The target is a DUF3077 domain-containing protein from Pseudomonadaceae, and the sequence used may be just one domain of it. The binder is a 112-residue nanobody, numbered sequentially rather than by an antibody scheme.

Target sequence: MPTSSLHAPSDLRHLTLYEAAYVRQRALLGMLGFLSNIPDHGTPSPELLGGAFACLEYLAEDAARLYEAAQDEAKSHPTG

Starting nanobody: EVQLVESGGGLVQAGGSLRLSCVASGISISRKALAWYRQPPGNERDWVATIFLDSTFYADSVKGRFTVSRDNAKNTLYLQMNSLEPEDTATYYCWDYGNKIWGQGTLVTVSS

Predicted complex (target, then binder):
Amino acid sequence: MPTSSLHAPSDLRHLTLYEAAYVRQRALLGMLGFLSNIPDHGTPSPELLGGAFACLEYLAEDAARLYEAAQDEAKSHPTG
Amino acid sequence: EVQLVESGGGLVQAGGSLRLSCVASGISISRKALAWYRQPPGNERDWVATIFLDSTFYADSVKGRFTVSRDNAKNTLYLQMNSLEPEDTATYYCWDYGNKIWGQGTLVTVSS
């Protein structure tokens, strides 16, 4: 029989998802801090800032999705 | 279709206060980066303030006097303007960075 015992313990998966969400949140906060330390954001056009904020919007959505997935995984595989 | 509609502008004496509103439709503003810009008479649009999530950013000329905020339940962006000066006279616009959409503007006139 192939090694069926190689399945990861179920409780480790939600911790991996939490870590992935946390890394993204840290990146988001880092970029917001960067923008805060540039006077008037360096005065770029509204359209140029739009690109930067679109990236941050995607990052925030991804972090939220990963956090929700981690919560769902924790509920489905509770640790005693 | 995404629309932004500003209101709350008017004539006010120097030292006074106004609150501007920008009602959004066609999007939920809860996770959007939104801004206020203003265009003084005969000049280009200048950045005033940005809000994204819990972060707010202000132009130096308005720090301490203006506050940007939002009410997600009303899908509305606000700009509270205090200690108004004649140099604050402008048409104020809300801006959605991601969708690249401007509102129609609301005129604020500050008299001395």

The site on the target is a largely nonpolar helical surface that includes L28, L32, L35, P46, L49 and F53. Acidic E57 and E61 lie to one side, and a loop carrying D40, H41 and P44 to the other.

All structures and binding effects here are computed, not measured. Each design changes the nanobody's parent sequence, meaning the best one so far, and is compared with it.

## Design 1: F57L

In CDR2, F57 rests against target L32, L35, S36 and H41. With leucine there, predicted affinity is about the same, and the parent sequence stays. Leucine keeps target L35 and S36 and trades the other two for F53, so an aromatic ring seems dispensable.

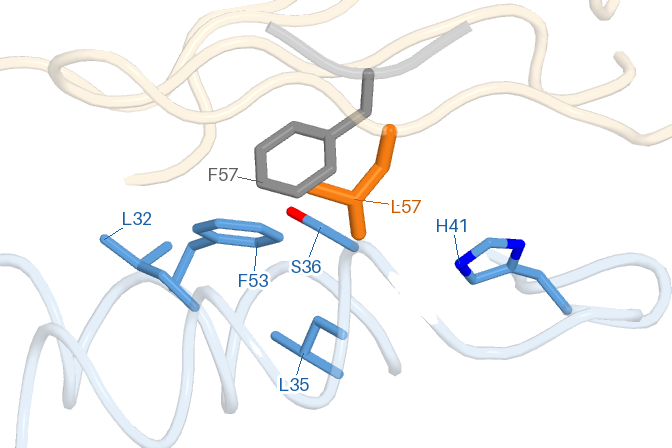
F57L beside target L32, L35, S36, H41 and F53, with the old side chain gray, the new one orange and target residues blue. Only one of the repeated predictions is pictured each time, with dashes for its possible hydrogen bonds; the text goes by what most predictions agree on, which may be fewer bonds.

## Design 2: G98R

G98, in CDR3, has no lasting contact with the target. The arginine design is a better predicted binder and becomes the parent sequence. R98 lies along target A54, E57 and Y58 and forms salt bridges with E57 and E61. Its long, positively charged side chain likely suits this acidic stretch of helix.

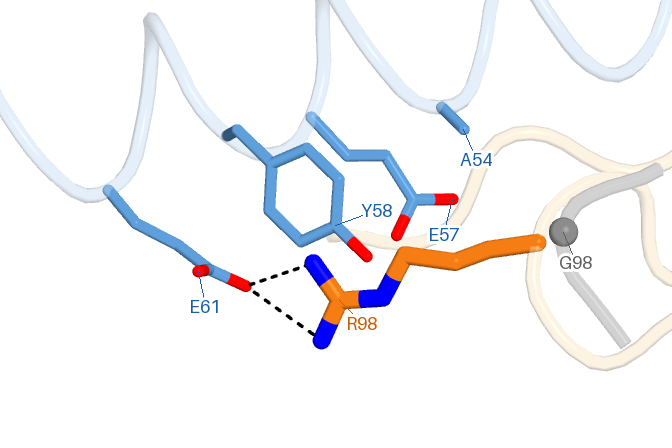
G98R with target A54, E57, Y58 and E61.

## Design 3: F52M+R98S

F52, in CDR2, contacts target L28, L32, F53, L56 and E57, while R98 pairs with the two glutamates. Predicted affinity decreases, and neither change is kept. M52 loses target F53, and S98 touches A54 and hydrogen-bonds to E57 without either salt bridge. Both losses could matter, and a new bridge from binder R31 to target E61 apparently does not make up for them.

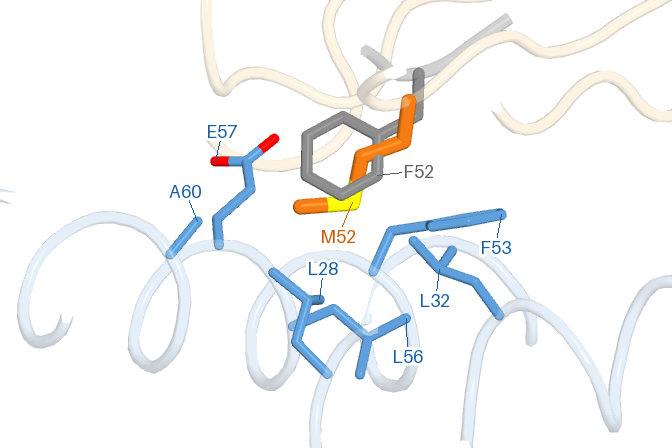
F52M with target L28, L32, F53, L56, E57 and A60.

## Design 4: S30D

S30 sits in CDR1 without any steady target contact. This design is a comparable predicted binder and is not carried forward. Aspartate makes no steady contact either, which probably explains why the added charge matters little.

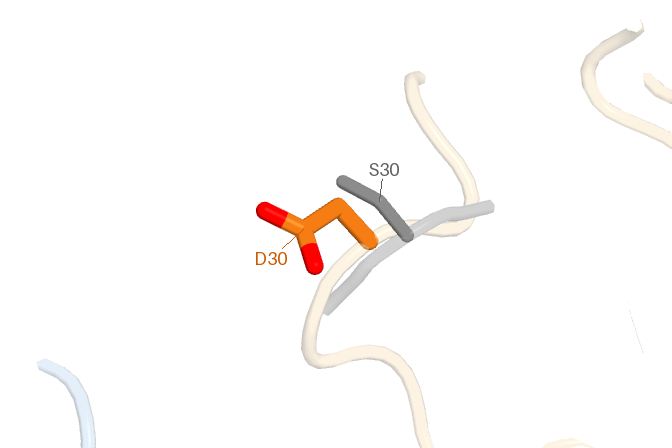
S30D, with no target residue near enough to draw.

## Design 5: L53P+Y97W

L53, in CDR2, only grazes target L28, whereas Y97, in CDR3, covers target L49, G50 and F53. The design is expected to be a much weaker binder and is dropped. No reliable bound arrangement emerges, so contacts cannot explain the result. Proline might distort CDR2, or tryptophan might be too bulky for its space.

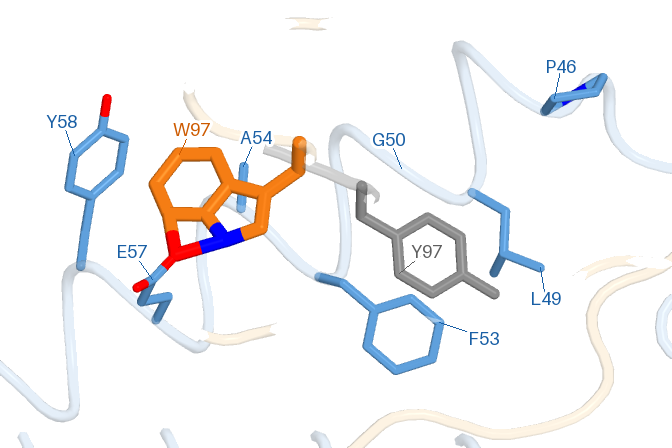
Y97W with target P46, L49, G50, F53, A54, E57 and Y58.

## Design 6: F52L+S55M

F52 spans five target residues, and nearby S55 just brushes target L32. Predicted affinity is lower, so the parent sequence stands. M55 settles against target L32, but L52 retains only L56. Losing the ring's broad coverage is a plausible cause, although the two changes are not tested separately.

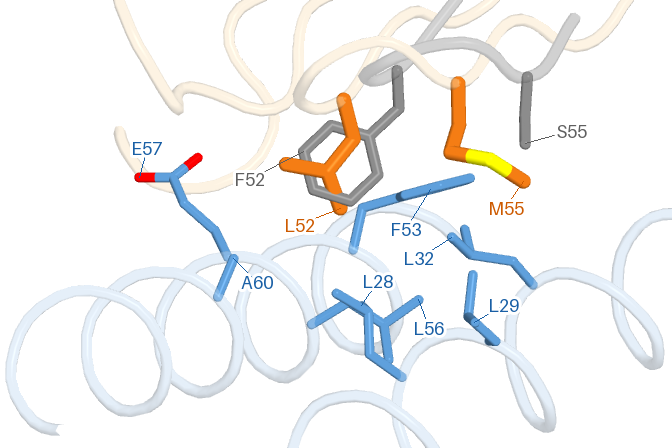
F52L+S55M with target L28, L29, L32, F53, L56, E57 and A60.

## Design 7: R31M+A33H

In CDR1, R31 lightly touches target E57 and A64. A33 contacts target F53 and E57, with a backbone hydrogen bond to the latter. The design is level with the parent sequence by the score and is not adopted. M31 reaches target A60, and H33 keeps the backbone bond while adding hydrogen bonds to E57 and the G50 backbone. Binder Y97 loses target L49 and F53, however, so gains and losses may cancel.

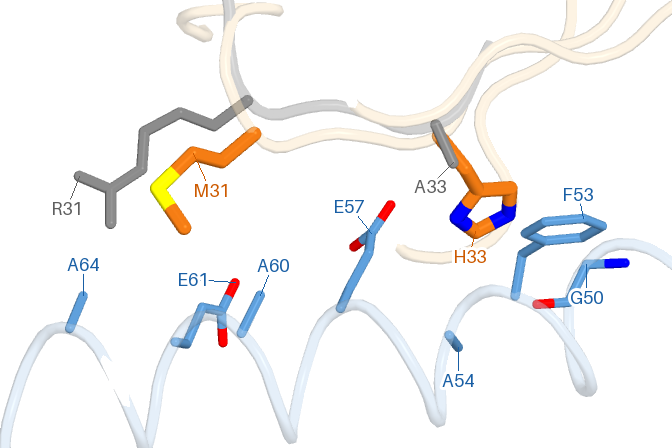
R31M+A33H with target G50, F53, A54, E57, A60, E61 and A64.

## Design 8: Y58K+W95I

Binder Y58, in CDR2, skims target D40, and W95, in CDR3, rests on target P46. Predicted affinity hardly moves, and the parent sequence stays. K58 finds no steady partner, and I95 makes only slight contact with P46. New hydrogen bonds from binder Y37 to the backbone of target P44 and S45 may compensate.

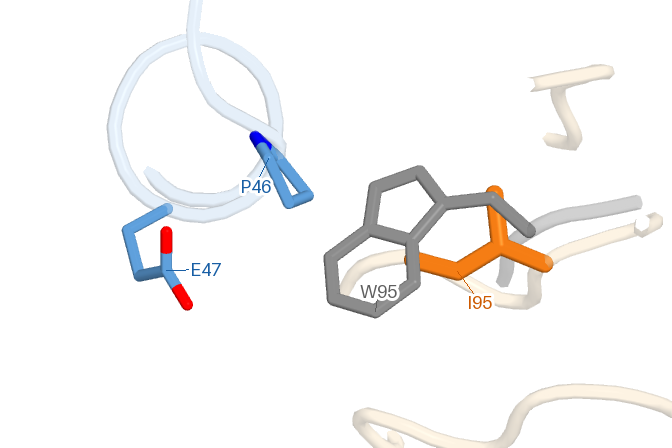
W95I with target P46 and E47.

## Design 9: L53S+S55F

Binder L53 and S55 make marginal contact with target L28 and L32, respectively. The design is expected to bind about as well as the parent sequence, which is retained. S53 has no steady contact, while F55 lies against target L29 and L32. Either the effects offset each other or this edge contributes little.

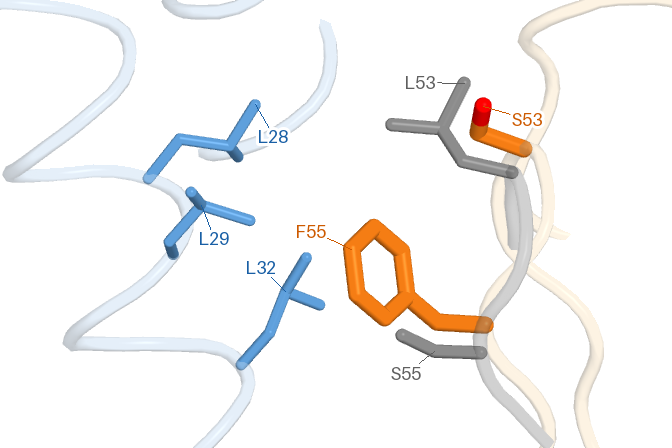
L53S+S55F with target L28, L29 and L32.

## Design 10: A33P+Y97F

A33 makes its backbone hydrogen bond to target E57, and Y97 covers target L49, G50 and F53. The result is a poorer predicted binder and is set aside. P33 still touches target F53 and E57 but loses the bond, consistent with proline's lack of a backbone NH. F97 loses target F53, so either change could be responsible.

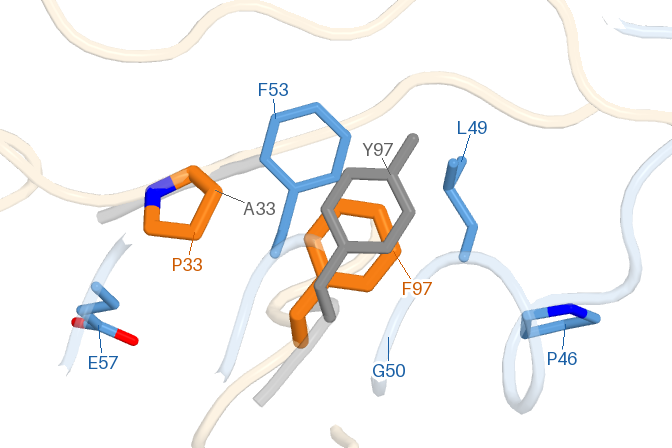
A33P+Y97F with target P46, L49, G50, F53 and E57.

## Design 11: R31T+R98F

R31 is at the fringe of target E57 and A64, while R98 bridges to E57 and E61. Predicted affinity decreases, and both changes are discarded. T31 only brushes E57, and F98 touches target A54 and Y58 but cannot form salt bridges. The lost charge pairing is a likely cause, though a role for R31T is not excluded.

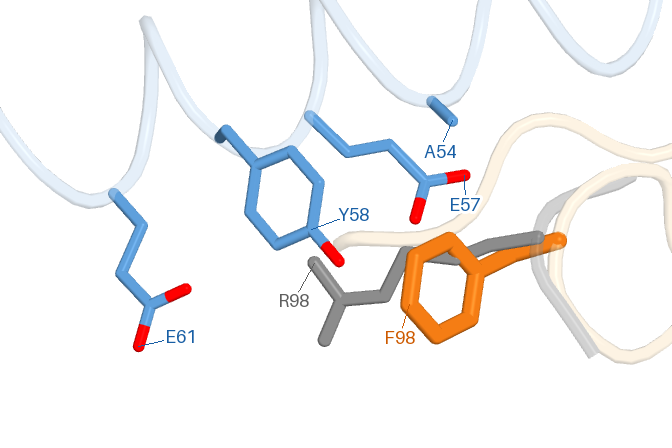
R98F with target A54, E57, Y58 and E61.

## Design 12: W95D

W95 lays its ring against target P46. The aspartate design is inferior by the score and is not kept. D95 makes no steady target contact. Since isoleucine is tolerated in design 8 with little contact, the problem may be less the missing ring than a negative charge near nonpolar P46 and acidic E47 of the target.

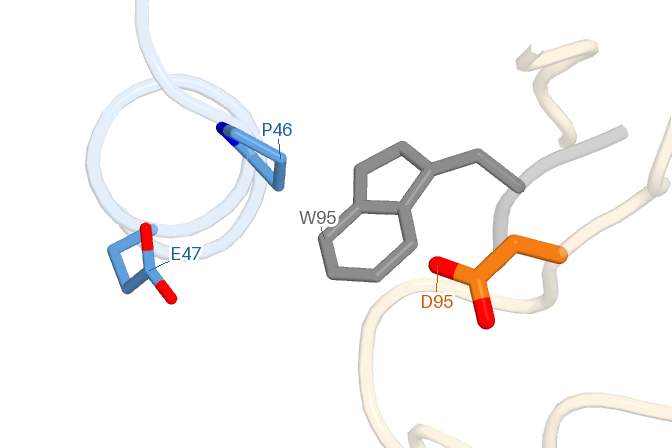
W95D with target P46 and E47.

## Design 13: F57L+Y97M

F57 now contacts target L32, L35, S36, H41 and F53, and Y97 covers target L49, G50 and F53. Predicted affinity increases, and this becomes the parent sequence. L57 keeps target L35, H41 and F53, and M97 keeps all three of tyrosine's partners. Framework Y37 and W47 also gain contacts with target P44, and Y37 with L49.

The slimmer side chains may let the framework sit closer. F57L alone makes little difference in design 1, on an earlier parent sequence, which points to Y97M or the combination without settling which.

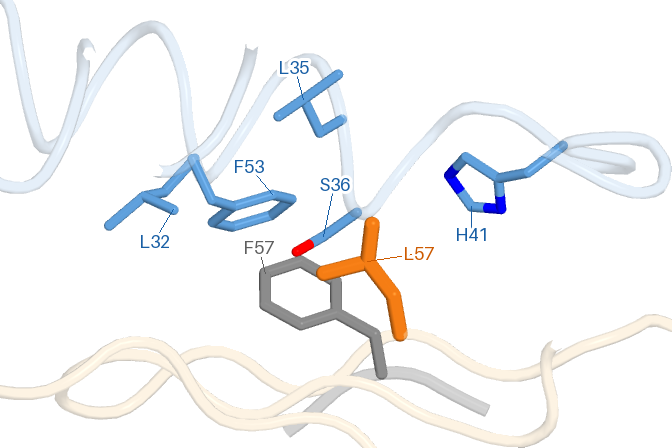
F57L with target L32, L35, S36, H41 and F53.

## Design 14: K32Q+R98N

K32, in CDR1, forms a salt bridge with target E57, and R98 bridges to both E57 and E61. This design is a far poorer predicted binder and is rejected. Q32 has no steady contact, and N98 merely touches E57. Removing both positive charges probably leaves the acidic patch without suitable partners.

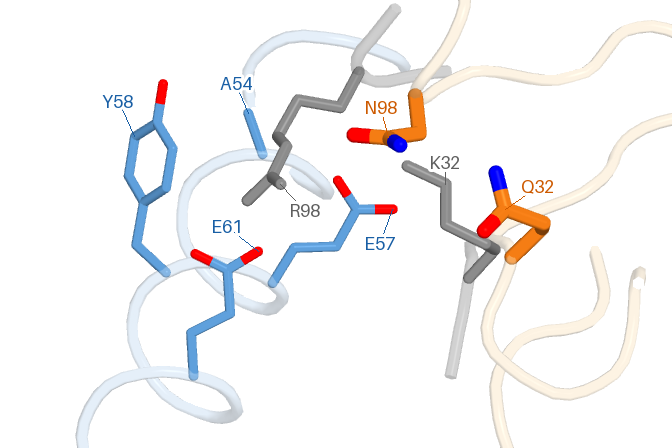
K32Q+R98N with target A54, E57, Y58 and E61.

## Design 15: Y58T

Binder Y58 has only a glancing contact with target H41. Predicted affinity is essentially unchanged, and the tyrosine stays. Threonine touches H41 just as lightly, suggesting that this position is peripheral.

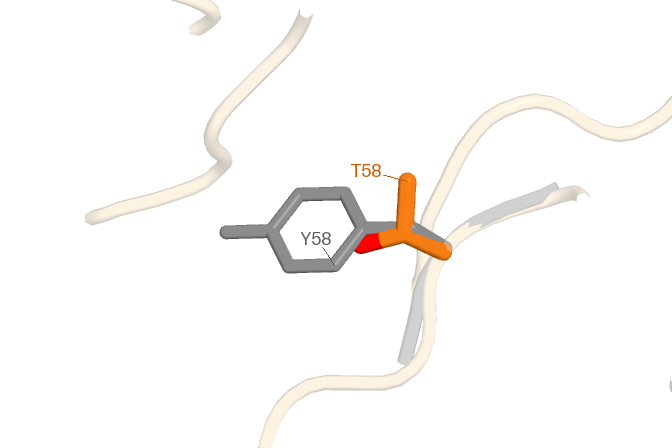
Y58T, with no target residue within drawing range.

## Design 16: F52W+L57I

F52 contacts target L32, F53, L56 and E57, and binder L57 meets target L35, H41 and F53. Predicted affinity is much lower, and the changes are dropped. The complex cannot be modelled with confidence, leaving no contacts to interpret. A larger ring and a side chain branched near the backbone might fit poorly together around target F53.

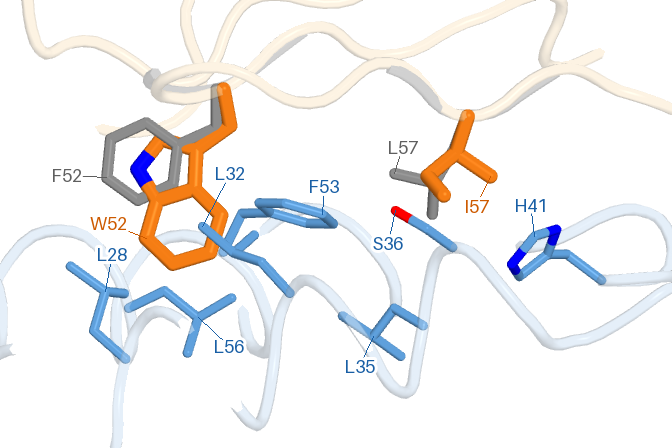
F52W+L57I laid onto the earlier design's pose, with target L28, L32, L35, S36, H41, F53 and L56.

## Design 17: Y58F+R98F

Binder Y58 grazes target H41, while R98 holds its salt bridges to target E57 and E61. The design is expected to be a far weaker binder, so the parent sequence remains. F58 still grazes H41, and F98 contacts target A54, E57 and Y58, but the bridges are gone. Given the tolerance of binder position 58 in design 15, the lost charge is the likelier cause.

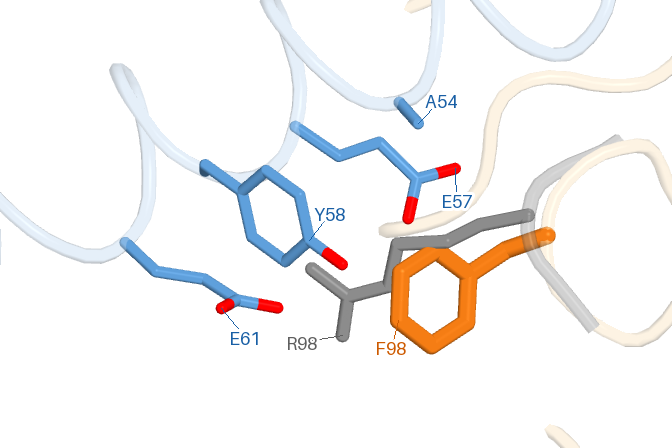
R98F with target A54, E57, Y58 and E61.

## Design 18: S28A+S55T

S28, in CDR1, has no steady target contact, and S55 now rests against target L32. Predicted affinity is higher, and both changes enter the parent sequence. A28 stays clear of the target and T55 still meets L32, so the contacts do not explain the gain. Threonine's extra methyl group may suit the leucine, but neither change is tested alone.

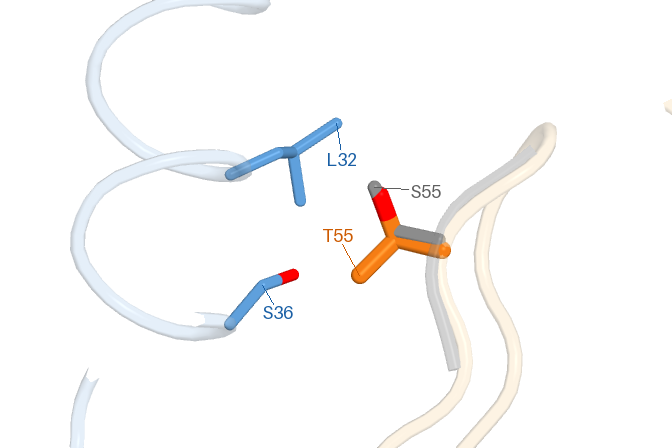
S55T with target L32 and S36.

## Design 19: F52W+L57I

The changes from design 16 return on the new parent sequence. Here F52 contacts target L32, F53, L56 and E57, and binder L57 contacts target L35, S36, H41 and F53. The design is far inferior by the score and is not kept. W52 adds target L28 and A60, while I57 loses L35 and S36. Binder K32 and L53 also lose some contact, so the pair may unsettle the surrounding fit despite tryptophan's wider reach.

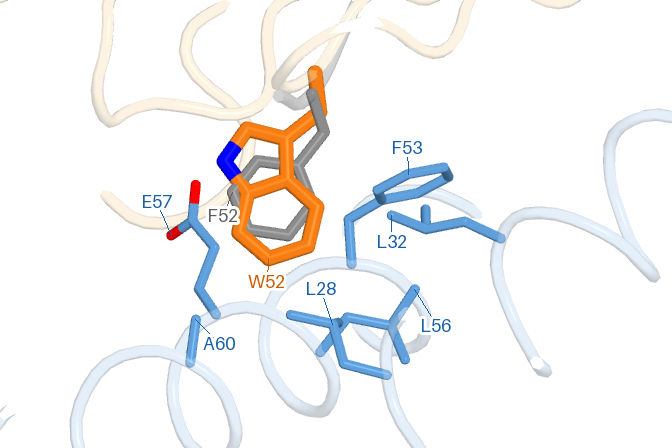
F52W with target L28, L32, F53, L56, E57 and A60.

## The final design

Design 18 is the best overall, carrying S28A+S55T+F57L+Y97M+G98R. It is a much better predicted binder than the starting nanobody, and its interface is modelled with confidence.

Final sequence: EVQLVESGGGLVQAGGSLRLSCVASGIAISRKALAWYRQPPGNERDWVATIFLDTTLYADSVKGRFTVSRDNAKNTLYLQMNSLEPEDTATYYCWDMRNKIWGQGTLVTVSS

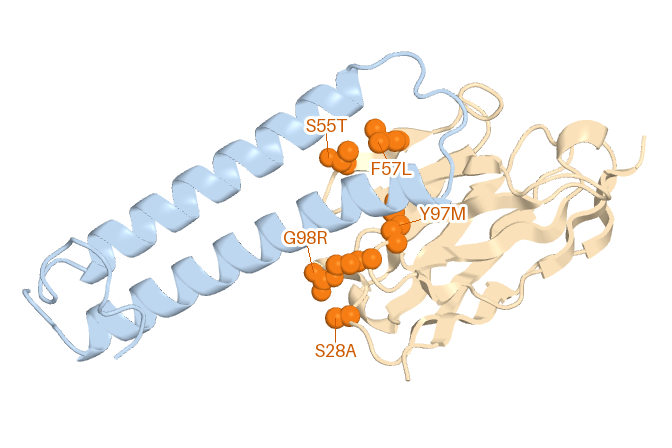
The final complex, with the target pale blue, the binder pale orange and side chains that differ from the start as orange spheres.

## What the target wants

The predictions favor positive charge facing target E57 and E61. Binder R98 has the clearest support, since it helps on its own and every design that replaces it fares worse. K32 adds another salt bridge to E57, and A33 a backbone hydrogen bond.

Around target F53, they favor nonpolar side chains of moderate size: phenylalanine at binder position 52, leucine at 57 and methionine at 97, with T55 beside target L32. Aromatic Y37, W47, W95 and W102 of the binder cover the target's P44 to L49 stretch between them. Binder positions 30 and 58 appear tolerant.

The predictions argue against neutral residues at binder position 98 and aspartate at 95. Replacing F52, placing proline at 33 or 53, and introducing W97 or I57 also look risky, though that evidence comes only from paired changes.